Student: The target is a bacterial DUF3775 domain-containing protein: MRDELLPFLAENDPDARFLNAHFSTDPEETGAELDRRTARELQALAADLHPRSLHALAWRYRHGDDVPADHAKFKDLLAAAALLGNKPARQDLAHILERDLGLSGLGKRFPRNEDE

The starting design is a 93-residue minibinder: SKEEKKKFLKKLIKIFEKEVDEVKKSMEEKGEDDKEENEEALDRLIDKLEALALMIVKDEDKEEISKQIEKAEQSGKLSDIKKVVKKLEKLVD

Modelled complex:
């Protein structure tokens, strides 16, 4: 329930802000208006280096979802999320390293998947 | 932009340096009593150092930096991690 977030939102908790950014809170808000608000909130959270938001924003730049597509931003935000402890971002980064860099020394600590 | 990326990378470097210092302080306070915990903390630092290097290091420097990171991993010395961070700082500039 969104009401359960209210005490944490009052404390400006970034995980609560992340969850809240995806809820429709205004019955007159269109889906497009919600999507733009979500993107703005993710950008604000990512600017505060919130790892889950950095990861989510990275994929928005990969696909151009409410932001212009930008592969350089995708990779940088993904690496930042991984550096700051986001486990899904770390896994995503390992896959990119194998495809883009092959098996360079910089990629040897990330897990390798099976070769295709 | 290139200037925005430099500012972003410098901020991440500062955050990582603070984390290295916090790990150093924790290891000094606890000593060798928590060997497994210290090894896990070092592994996390090495993983993060690699992520930082991937954002900064160009193809011509990859082999050298990879060898330095491997040395830091094998030595387990925070000073070796700090040496790599200083090199990454110069490469951002």
């Amino acid at each position: 329930m969104r009401d359960e977030l209210l005490p944490f939102l009052a404390e400006n908790d970034p995980d609560a802000r992340f969850l809240n950014a995806h809820f429709s809170t205004d019955p007159e808000e269109t889906g497009a208006e919600l999507d733009r608000r979500t993107a703005r909130e993710l950008q604000a959270l990512a600017a505060d280096l919130h790892p889950r938001s950095l990861h989510a924003l990275a994929w928005r730049y990969r696909h151009g979802d409410d932001v212009p597509a930008d592969h350089a931003k995708f990779k940088d935000l993904l690496a930042a999320a991984a550096l700051l402890g986001n486990k899904p971002a770390r896994q995503d980064l390992a896959h990119i390293l194998e495809r883009d860099l092959g098996l360079s020394g910089l990629g040897k600590r990330f897990p390798r998947n099976e070769d295709e | 932009s290139k200037e925005e990326k430099k500012k972003f990378l410098k901020k991440l470097i500062k955050i990582f340096e603070k984390e290295v210092d916090e790990v150093k302080k924790s290891m000094e306070e606890k000593g060798e009593d928590d060997k497994e915990e210290n090894e896990e903390a070092l592994d996390r630092l090495i993983d993060k150092l690699e992520a930082l290097a991937l954002m900064i290091v160009k193809d011509e420097d990859k082999e050298e930096i990879s060898k330095q990171i491997e040395k830091a991993e094998q030595s387990g010395k925070l000073s070796d991690i700090k040496k790599v961070v200083k090199k990454l700082e110069k490469l951002v500039d």

What is the site like?

Tutor: It is mostly helical, with leucines and alanines bordered by charged residues. The binder's first helix lies against target Leu49, Ala80 and Leu84, and its second against target Leu83, Leu93 and Leu97. Salt bridges reach target Asp76, Arg90 and Arg109. The structures are models, and every binding effect is computed rather than measured. Each variant is compared with the parent, the best design so far.

Student: Would K48E/L54Q be a stronger or a weaker candidate for binding?

Tutor: Weaker, by prediction. In the parent's second helix, Lys48 rests on target Leu83, and Leu54 on target Leu93 and Leu97. The variant has no reliable placement. A polar glutamine may suit those leucines poorly, but either edit could be responsible.

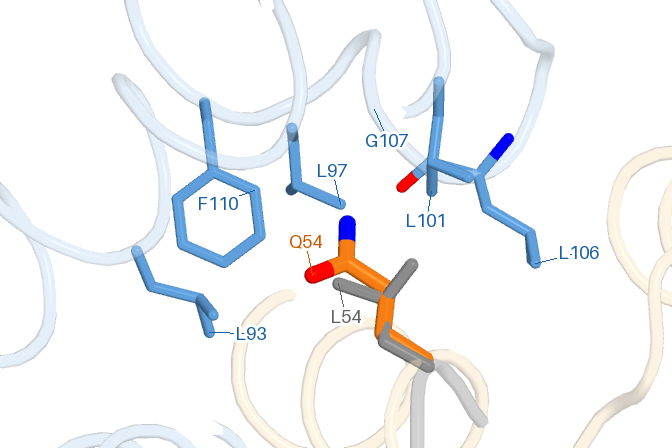
L54Q laid onto the parent's pose near target Leu93 and Leu97, with the old side chain gray, the new one orange and target residues blue. Throughout, dashed lines are the polar contacts of just the one model drawn; the text counts only contacts that most of the models share.

Student: Summarise the binding consequence of K5M.

Tutor: Reduced binding is predicted. Lys5, in the first helix, forms a salt bridge with target Asp76. Methionine cannot do that, though the variant's pose is too uncertain to establish the cause.

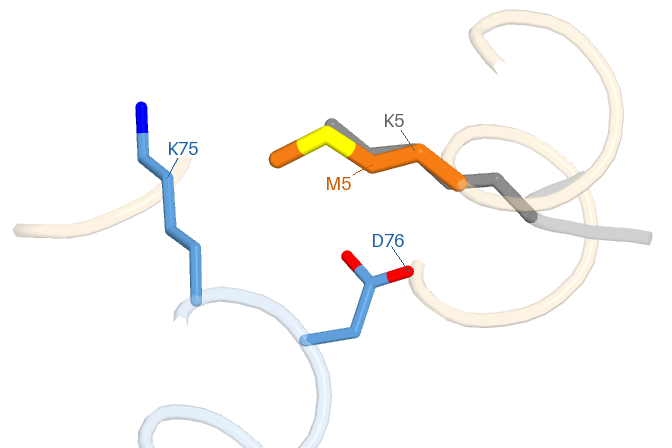
K5M beside target Lys75 and Asp76.

Student: Does A53P improve or worsen binding?

Tutor: It worsens predicted binding greatly. The binder's Ala53 has no lasting target contact, and the variant finds no dependable pose. Proline lacks the backbone hydrogen that a helix needs, so it probably distorts the second helix.

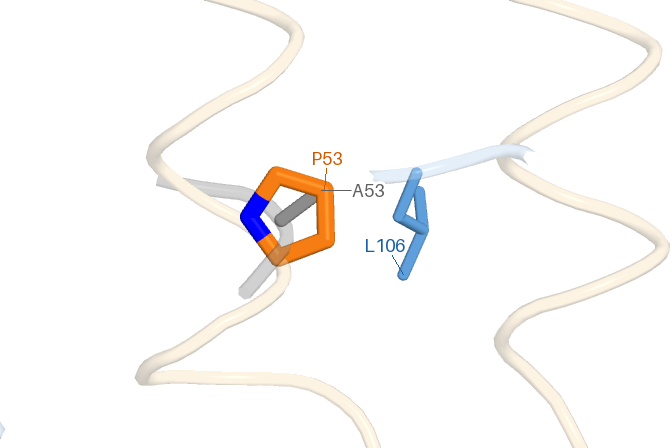
A53P laid onto the parent's pose near target Leu106.

Student: Would D47F bind less well than the parent?

Tutor: No, it is expected to bind far better. Asp47, in the second helix, pairs with target Arg90. The pose shifts, and Phe47 lies against target Ala82, Arg90 and Leu93. Covering that largely nonpolar patch seems worth more here than the salt bridge. This becomes the parent.

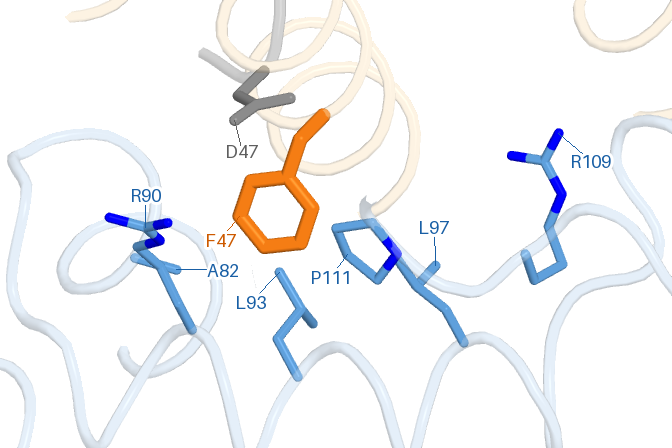
D47F among target Ala82, Arg90 and Leu93.

Student: Does R44E strengthen the binder's hold?

Tutor: Yes, in the model it does. Arg44, a helical turn from Phe47, has no consistent target contact, whereas Glu44 forms a salt bridge with target Arg90 as the pose moves. That arginine regains an acidic partner, which plausibly explains the gain. The edit is kept.

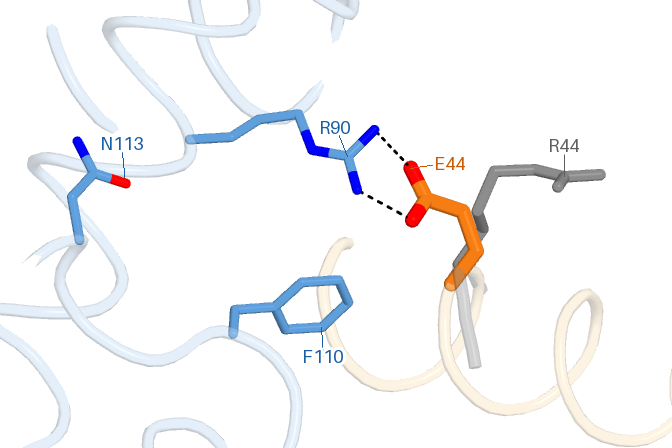
R44E near target Arg90 and Phe110.

Student: Is E73A a stronger or a weaker candidate?

Tutor: Neither; it is predicted to be equivalent. Glu73, in the third helix, bridges to target Arg109, while alanine only grazes target Arg109 and Arg112. The binder shifts and its Phe47 reaches target Leu97, possibly compensating. The parent stays.

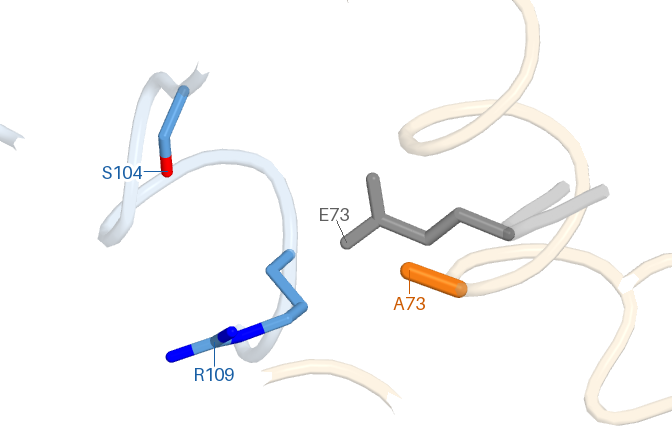
E73A near target Ser104 and Arg109.

Student: What does K11R/K48R do to binding?

Tutor: Modelled binding is unaltered. The arginines keep the lysines' contacts, Arg11 with target Leu49 and Arg48 with target Leu83, and hydrogen-bond to the backbone of target Ala47 and Leu83, respectively. The binder's Phe16 also meets target Leu83. Such bonds may merely replace bonds to water, and neither edit is kept.

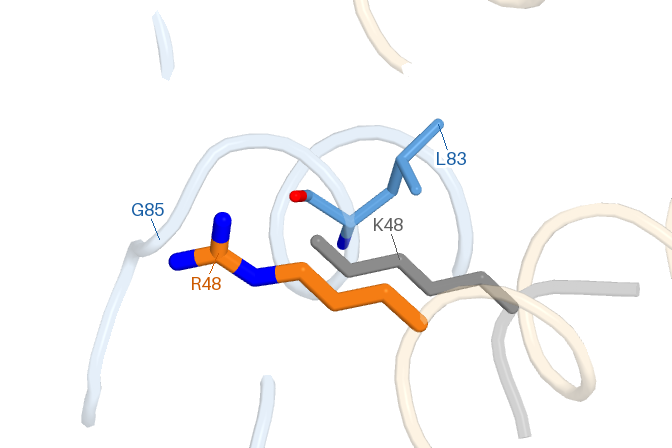
K48R beside target Leu83 and Gly85.

Student: Can you tell me whether Q74K helps or hurts?

Tutor: Neither; the prediction looks neutral. Neither side chain at this third-helix position stays in touch with the target. The binder's Glu50 picks up target Leu106, to no evident benefit.

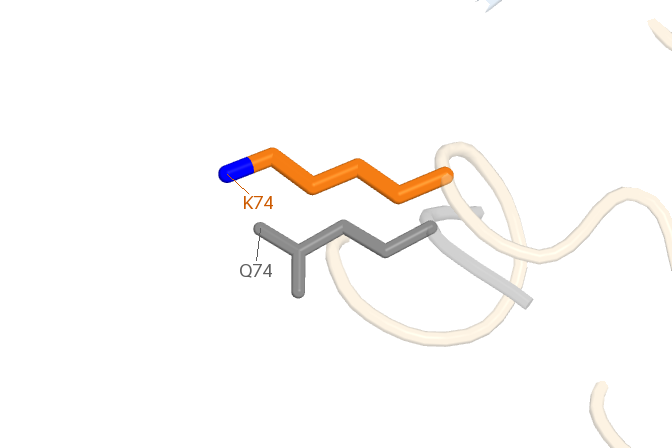
Q74K, with no target residue close enough to draw.

Student: Would E50A/E73A bind less well than the parent?

Tutor: No, the model has it binding better. Glu50, in the second helix, only brushes target Leu97 and Leu103, whereas Ala50 settles against Leu97. Ala73 gives up the bridge to target Arg109. In the shifted pose, the binder's Ile46 gains target Phe110, Phe47 gains target Leu97, and Lys62 gains target Leu101. E73A alone is neutral, so removing a charge beside the leucines is the likelier cause. Both edits carry forward.

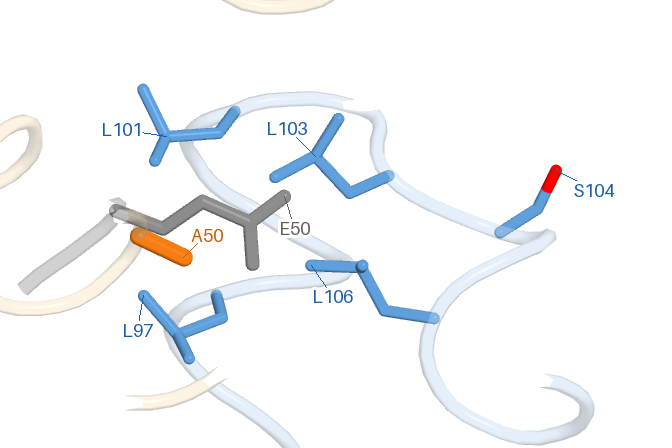
E50A near target Leu97, Leu101 and Leu103.

Student: Does K48R by itself strengthen the hold?

Tutor: No, predicted binding stays roughly where it was. Arginine leans on target Leu83 as lysine does, presumably through its similar hydrocarbon stem. The binder's Ile46 loses target Phe110 without apparent cost.

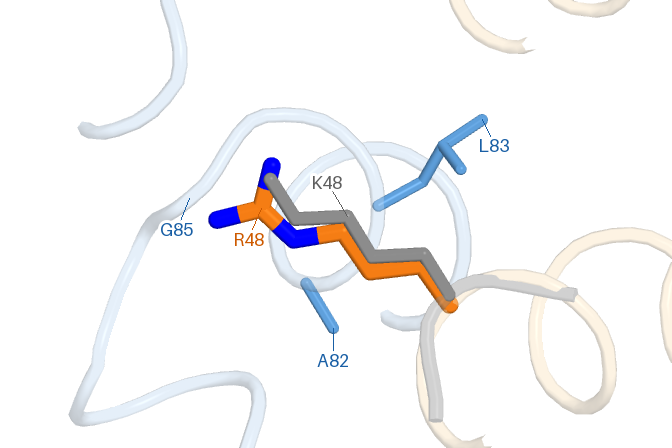
K48R near target Ala82 and Leu83.

Student: Would D43A make a stronger or a weaker candidate?

Tutor: Neither; it comes out equivalent in the model. Asp43, in the second helix, lies against target Arg109 and forms a salt bridge with it. Alanine loses the bridge but touches target Arg109 and Phe110, so that charge pair seems dispensable.

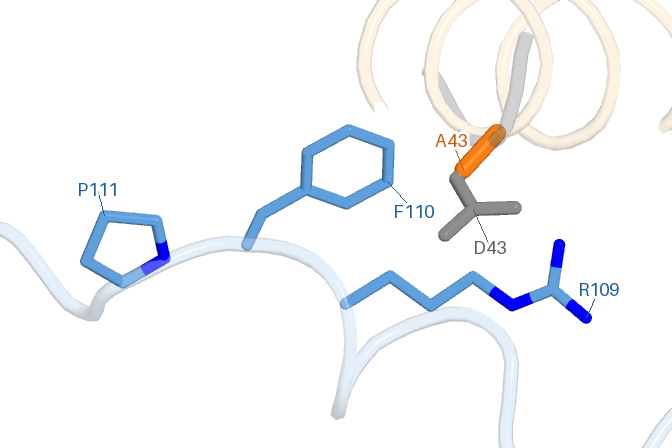
D43A beside target Arg109 and Phe110.

Student: Summarise the effect of the reversal A73E.

Tutor: No change in binding is expected. Ala73 skims target Arg109, and the restored glutamate skims target Leu106 without remaking its bridge. The binder's Ile46 loses target Phe110, and Phe47 loses target Ala94. This again points to Ala50 as the useful half of the earlier pair.

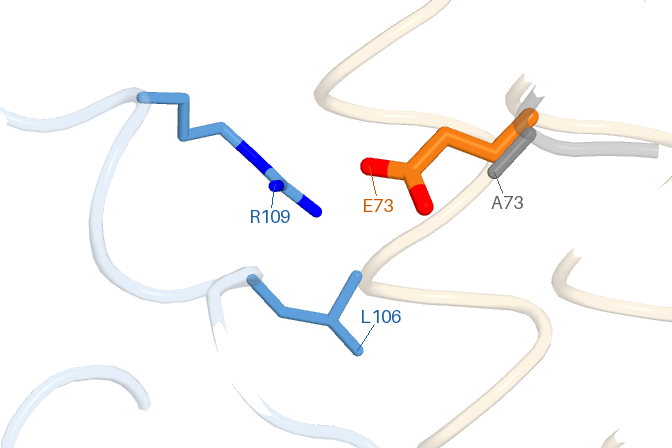
A73E near target Leu106 and Arg109.

Student: Does K5F improve or worsen binding?

Tutor: Neither, according to the prediction. Phe5 rests against target Asp76 in place of the lysine's salt bridge. That bridge therefore looks inessential in this parent, and the contacts don't explain why methionine fares worse in the starting design.

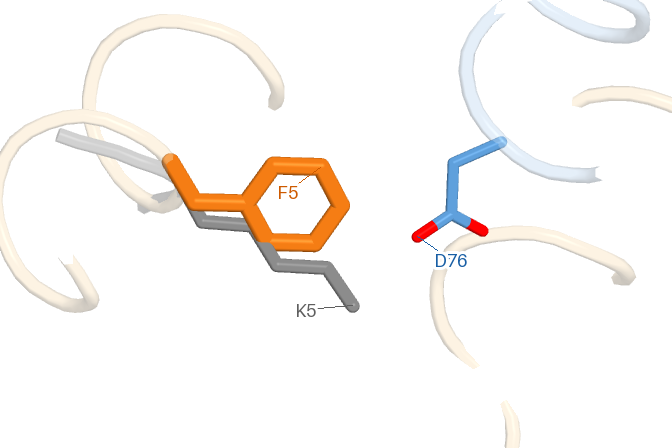
K5F beside target Asp76.

Student: Would D43G bind less well than the parent?

Tutor: No, about as well, as modelled. Glycine gives up the aspartate's packing and bridge with target Arg109 and hardly reaches target Phe110, which the binder's Ile46 also leaves. As with alanine, position 43 seems to need no particular side chain.

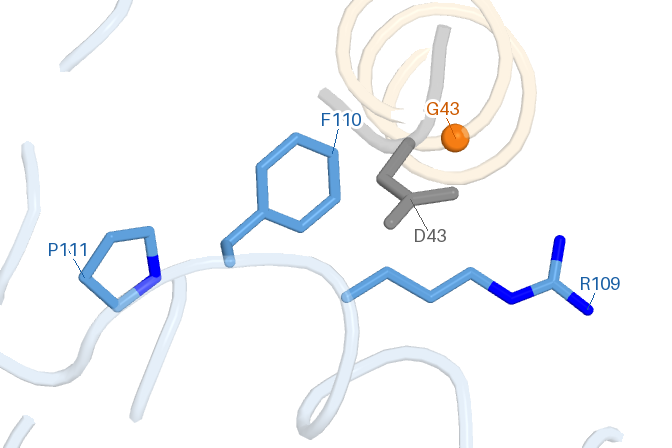
D43G near target Arg109 and Phe110.

Student: Does the reversal F47D strengthen the hold?

Tutor: No, computed binding stays about level. Phe47 touches target Arg90, Leu93, Ala94, Leu97 and Phe110, while aspartate keeps only Arg90, with a salt bridge. Elsewhere, the binder's Phe16 gains target Leu83, Leu54 gains target Leu93, and Lys62 hydrogen-bonds to the backbone of target Asp100, though Phe8 and Ile46 lose contacts. Perhaps the edits kept since D47F make the ring less necessary. Phe47 stays.

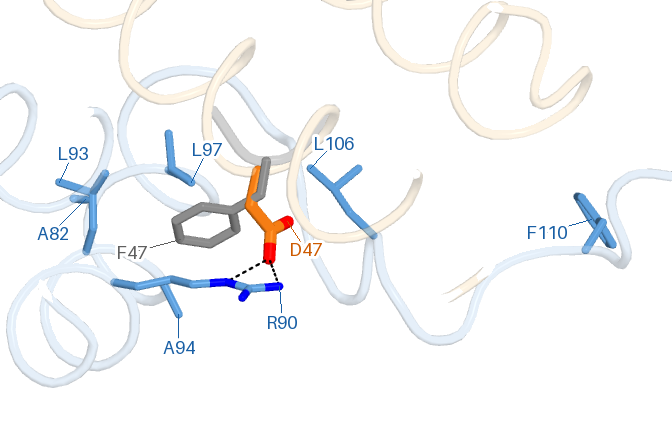
F47D among target Arg90, Leu93, Leu97 and Phe110.

Student: Is K11M/E70M a stronger or a weaker candidate?

Tutor: Neither; the two designs are predicted to be equivalent. Met11 lies on target Leu49 as lysine does, so charge seems unimportant there. In the third helix, Met70 touches target Leu103 more lightly than glutamate does, and the binder's Phe8 loses target Leu54. Extra hydrophobicity brings no evident reward.

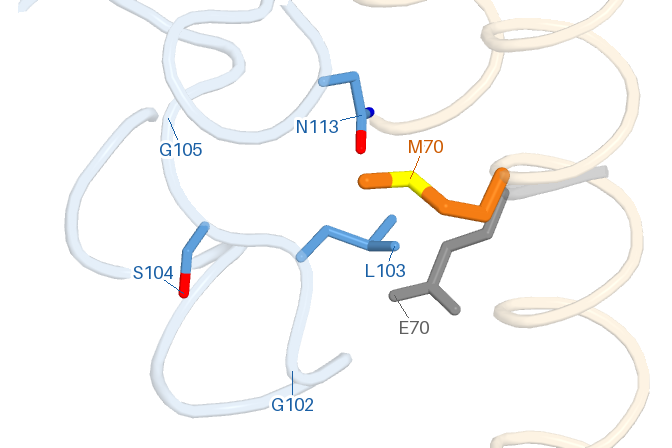
E70M near target Gly102, Leu103 and Ser104.

Student: What is the binding consequence of L54W?

Tutor: Binding is expected to fall. The binder's Leu54 nestles against target Ile96, Leu97 and Leu101. Tryptophan touches target Lys75, Ala79, Leu93, Ile96 and Leu97 and hydrogen-bonds to target Asp100. However, the binder's Ala50, Ala51 and Met55 lose target Leu97, Ala79 and Ala80, respectively, and its Lys62 approaches the like-charged target Lys75. The bulky ring probably props the surfaces apart.

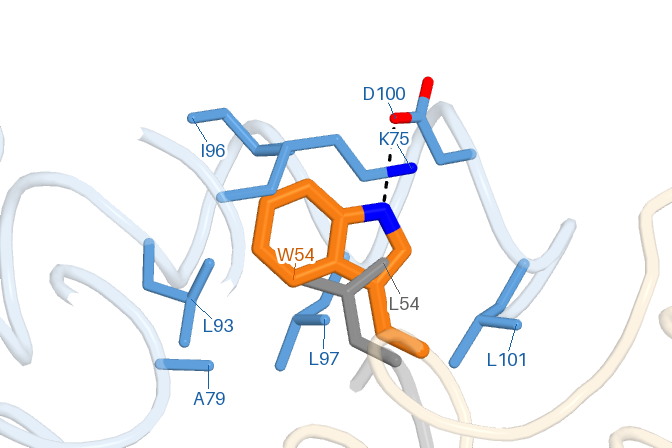
L54W among target Lys75, Ala79, Ile96, Leu97 and Asp100.

Student: Can you tell me whether L42V improves or worsens binding?

Tutor: Neither; it looks neutral in the model. Position 42 is in the second helix, but neither leucine nor valine holds a target contact there, so shortening it probably leaves the interface alone.

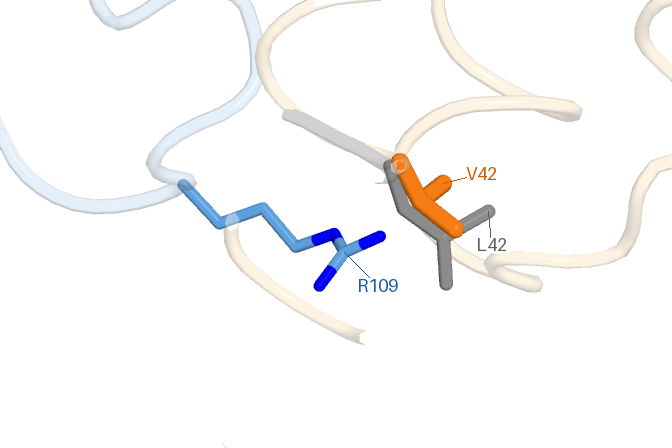
L42V near target Arg109.

Student: Would E44R/S66M bind less well than the parent?

Tutor: Yes, far less well, by prediction. Arg44 loses the glutamate's packing and salt bridge with target Arg90. In the third helix, Met66 contacts target Leu103, replacing the serine's hydrogen bond to the backbone of target Leu101. The binder's Ile46, Leu54 and Ile69 also lose target Phe110, Leu97 and Leu103, respectively. The earlier R44E gain suggests the reversal contributes, but the share due to S66M is unknown.

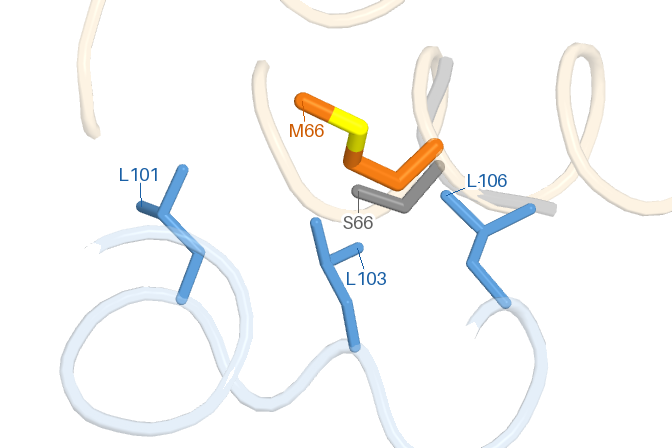
S66M near target Leu101, Leu103 and Leu106.

Student: Which design is best overall?

Tutor: The one carrying R44E/D47F/E50A/E73A, which has a confidently modelled interface and is predicted to bind far better than the start: SKEEKKKFLKKLIKIFEKEVDEVKKSMEEKGEDDKEENEEALDELIFKLAALALMIVKDEDKEEISKQIEKAAQSGKLSDIKKVVKKLEKLVD

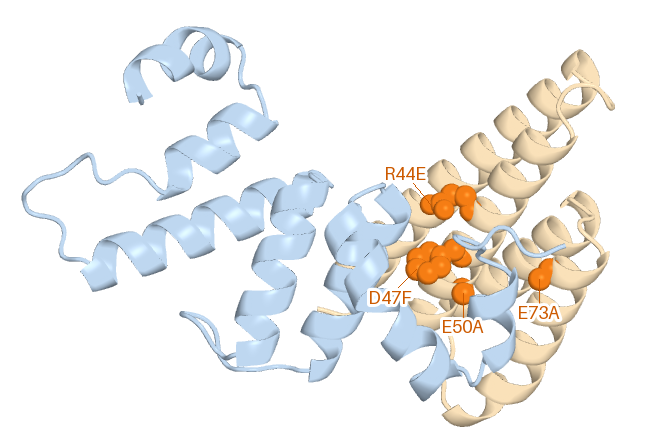
The final complex, with the target pale blue, the binder pale orange and side chains that differ from the start as orange spheres.

Student: What does this target want from a binder?

Tutor: The predictions favor an intact second helix that fits closely against the target's leucines. That means a small, uncharged residue at binder position 50 against target Leu97, leucine at 54 against target Ile96, Leu97 and Leu101, and glutamate at 44 to pair with target Arg90. Phenylalanine at 47 gives a large early gain, although aspartate does about as well in the final setting.

The binder's Phe8, Leu12, Ile15, Ala51, Leu52 and Met55 supply further nonpolar contact, but no variant tests them. Positions 11, 42, 43, 73 and 74 tolerate the changes tried, 48 accepts lysine or arginine, and the salt bridges to target Arg109 appear optional.

The predictions argue against proline at 53, tryptophan at 54 and arginine at 44. They also suggest caution with methionine at 5, and with K48E, L54Q and S66M, which are never tested alone. A snug fit across neighboring residues seems to matter more than extra contacts from a single side chain.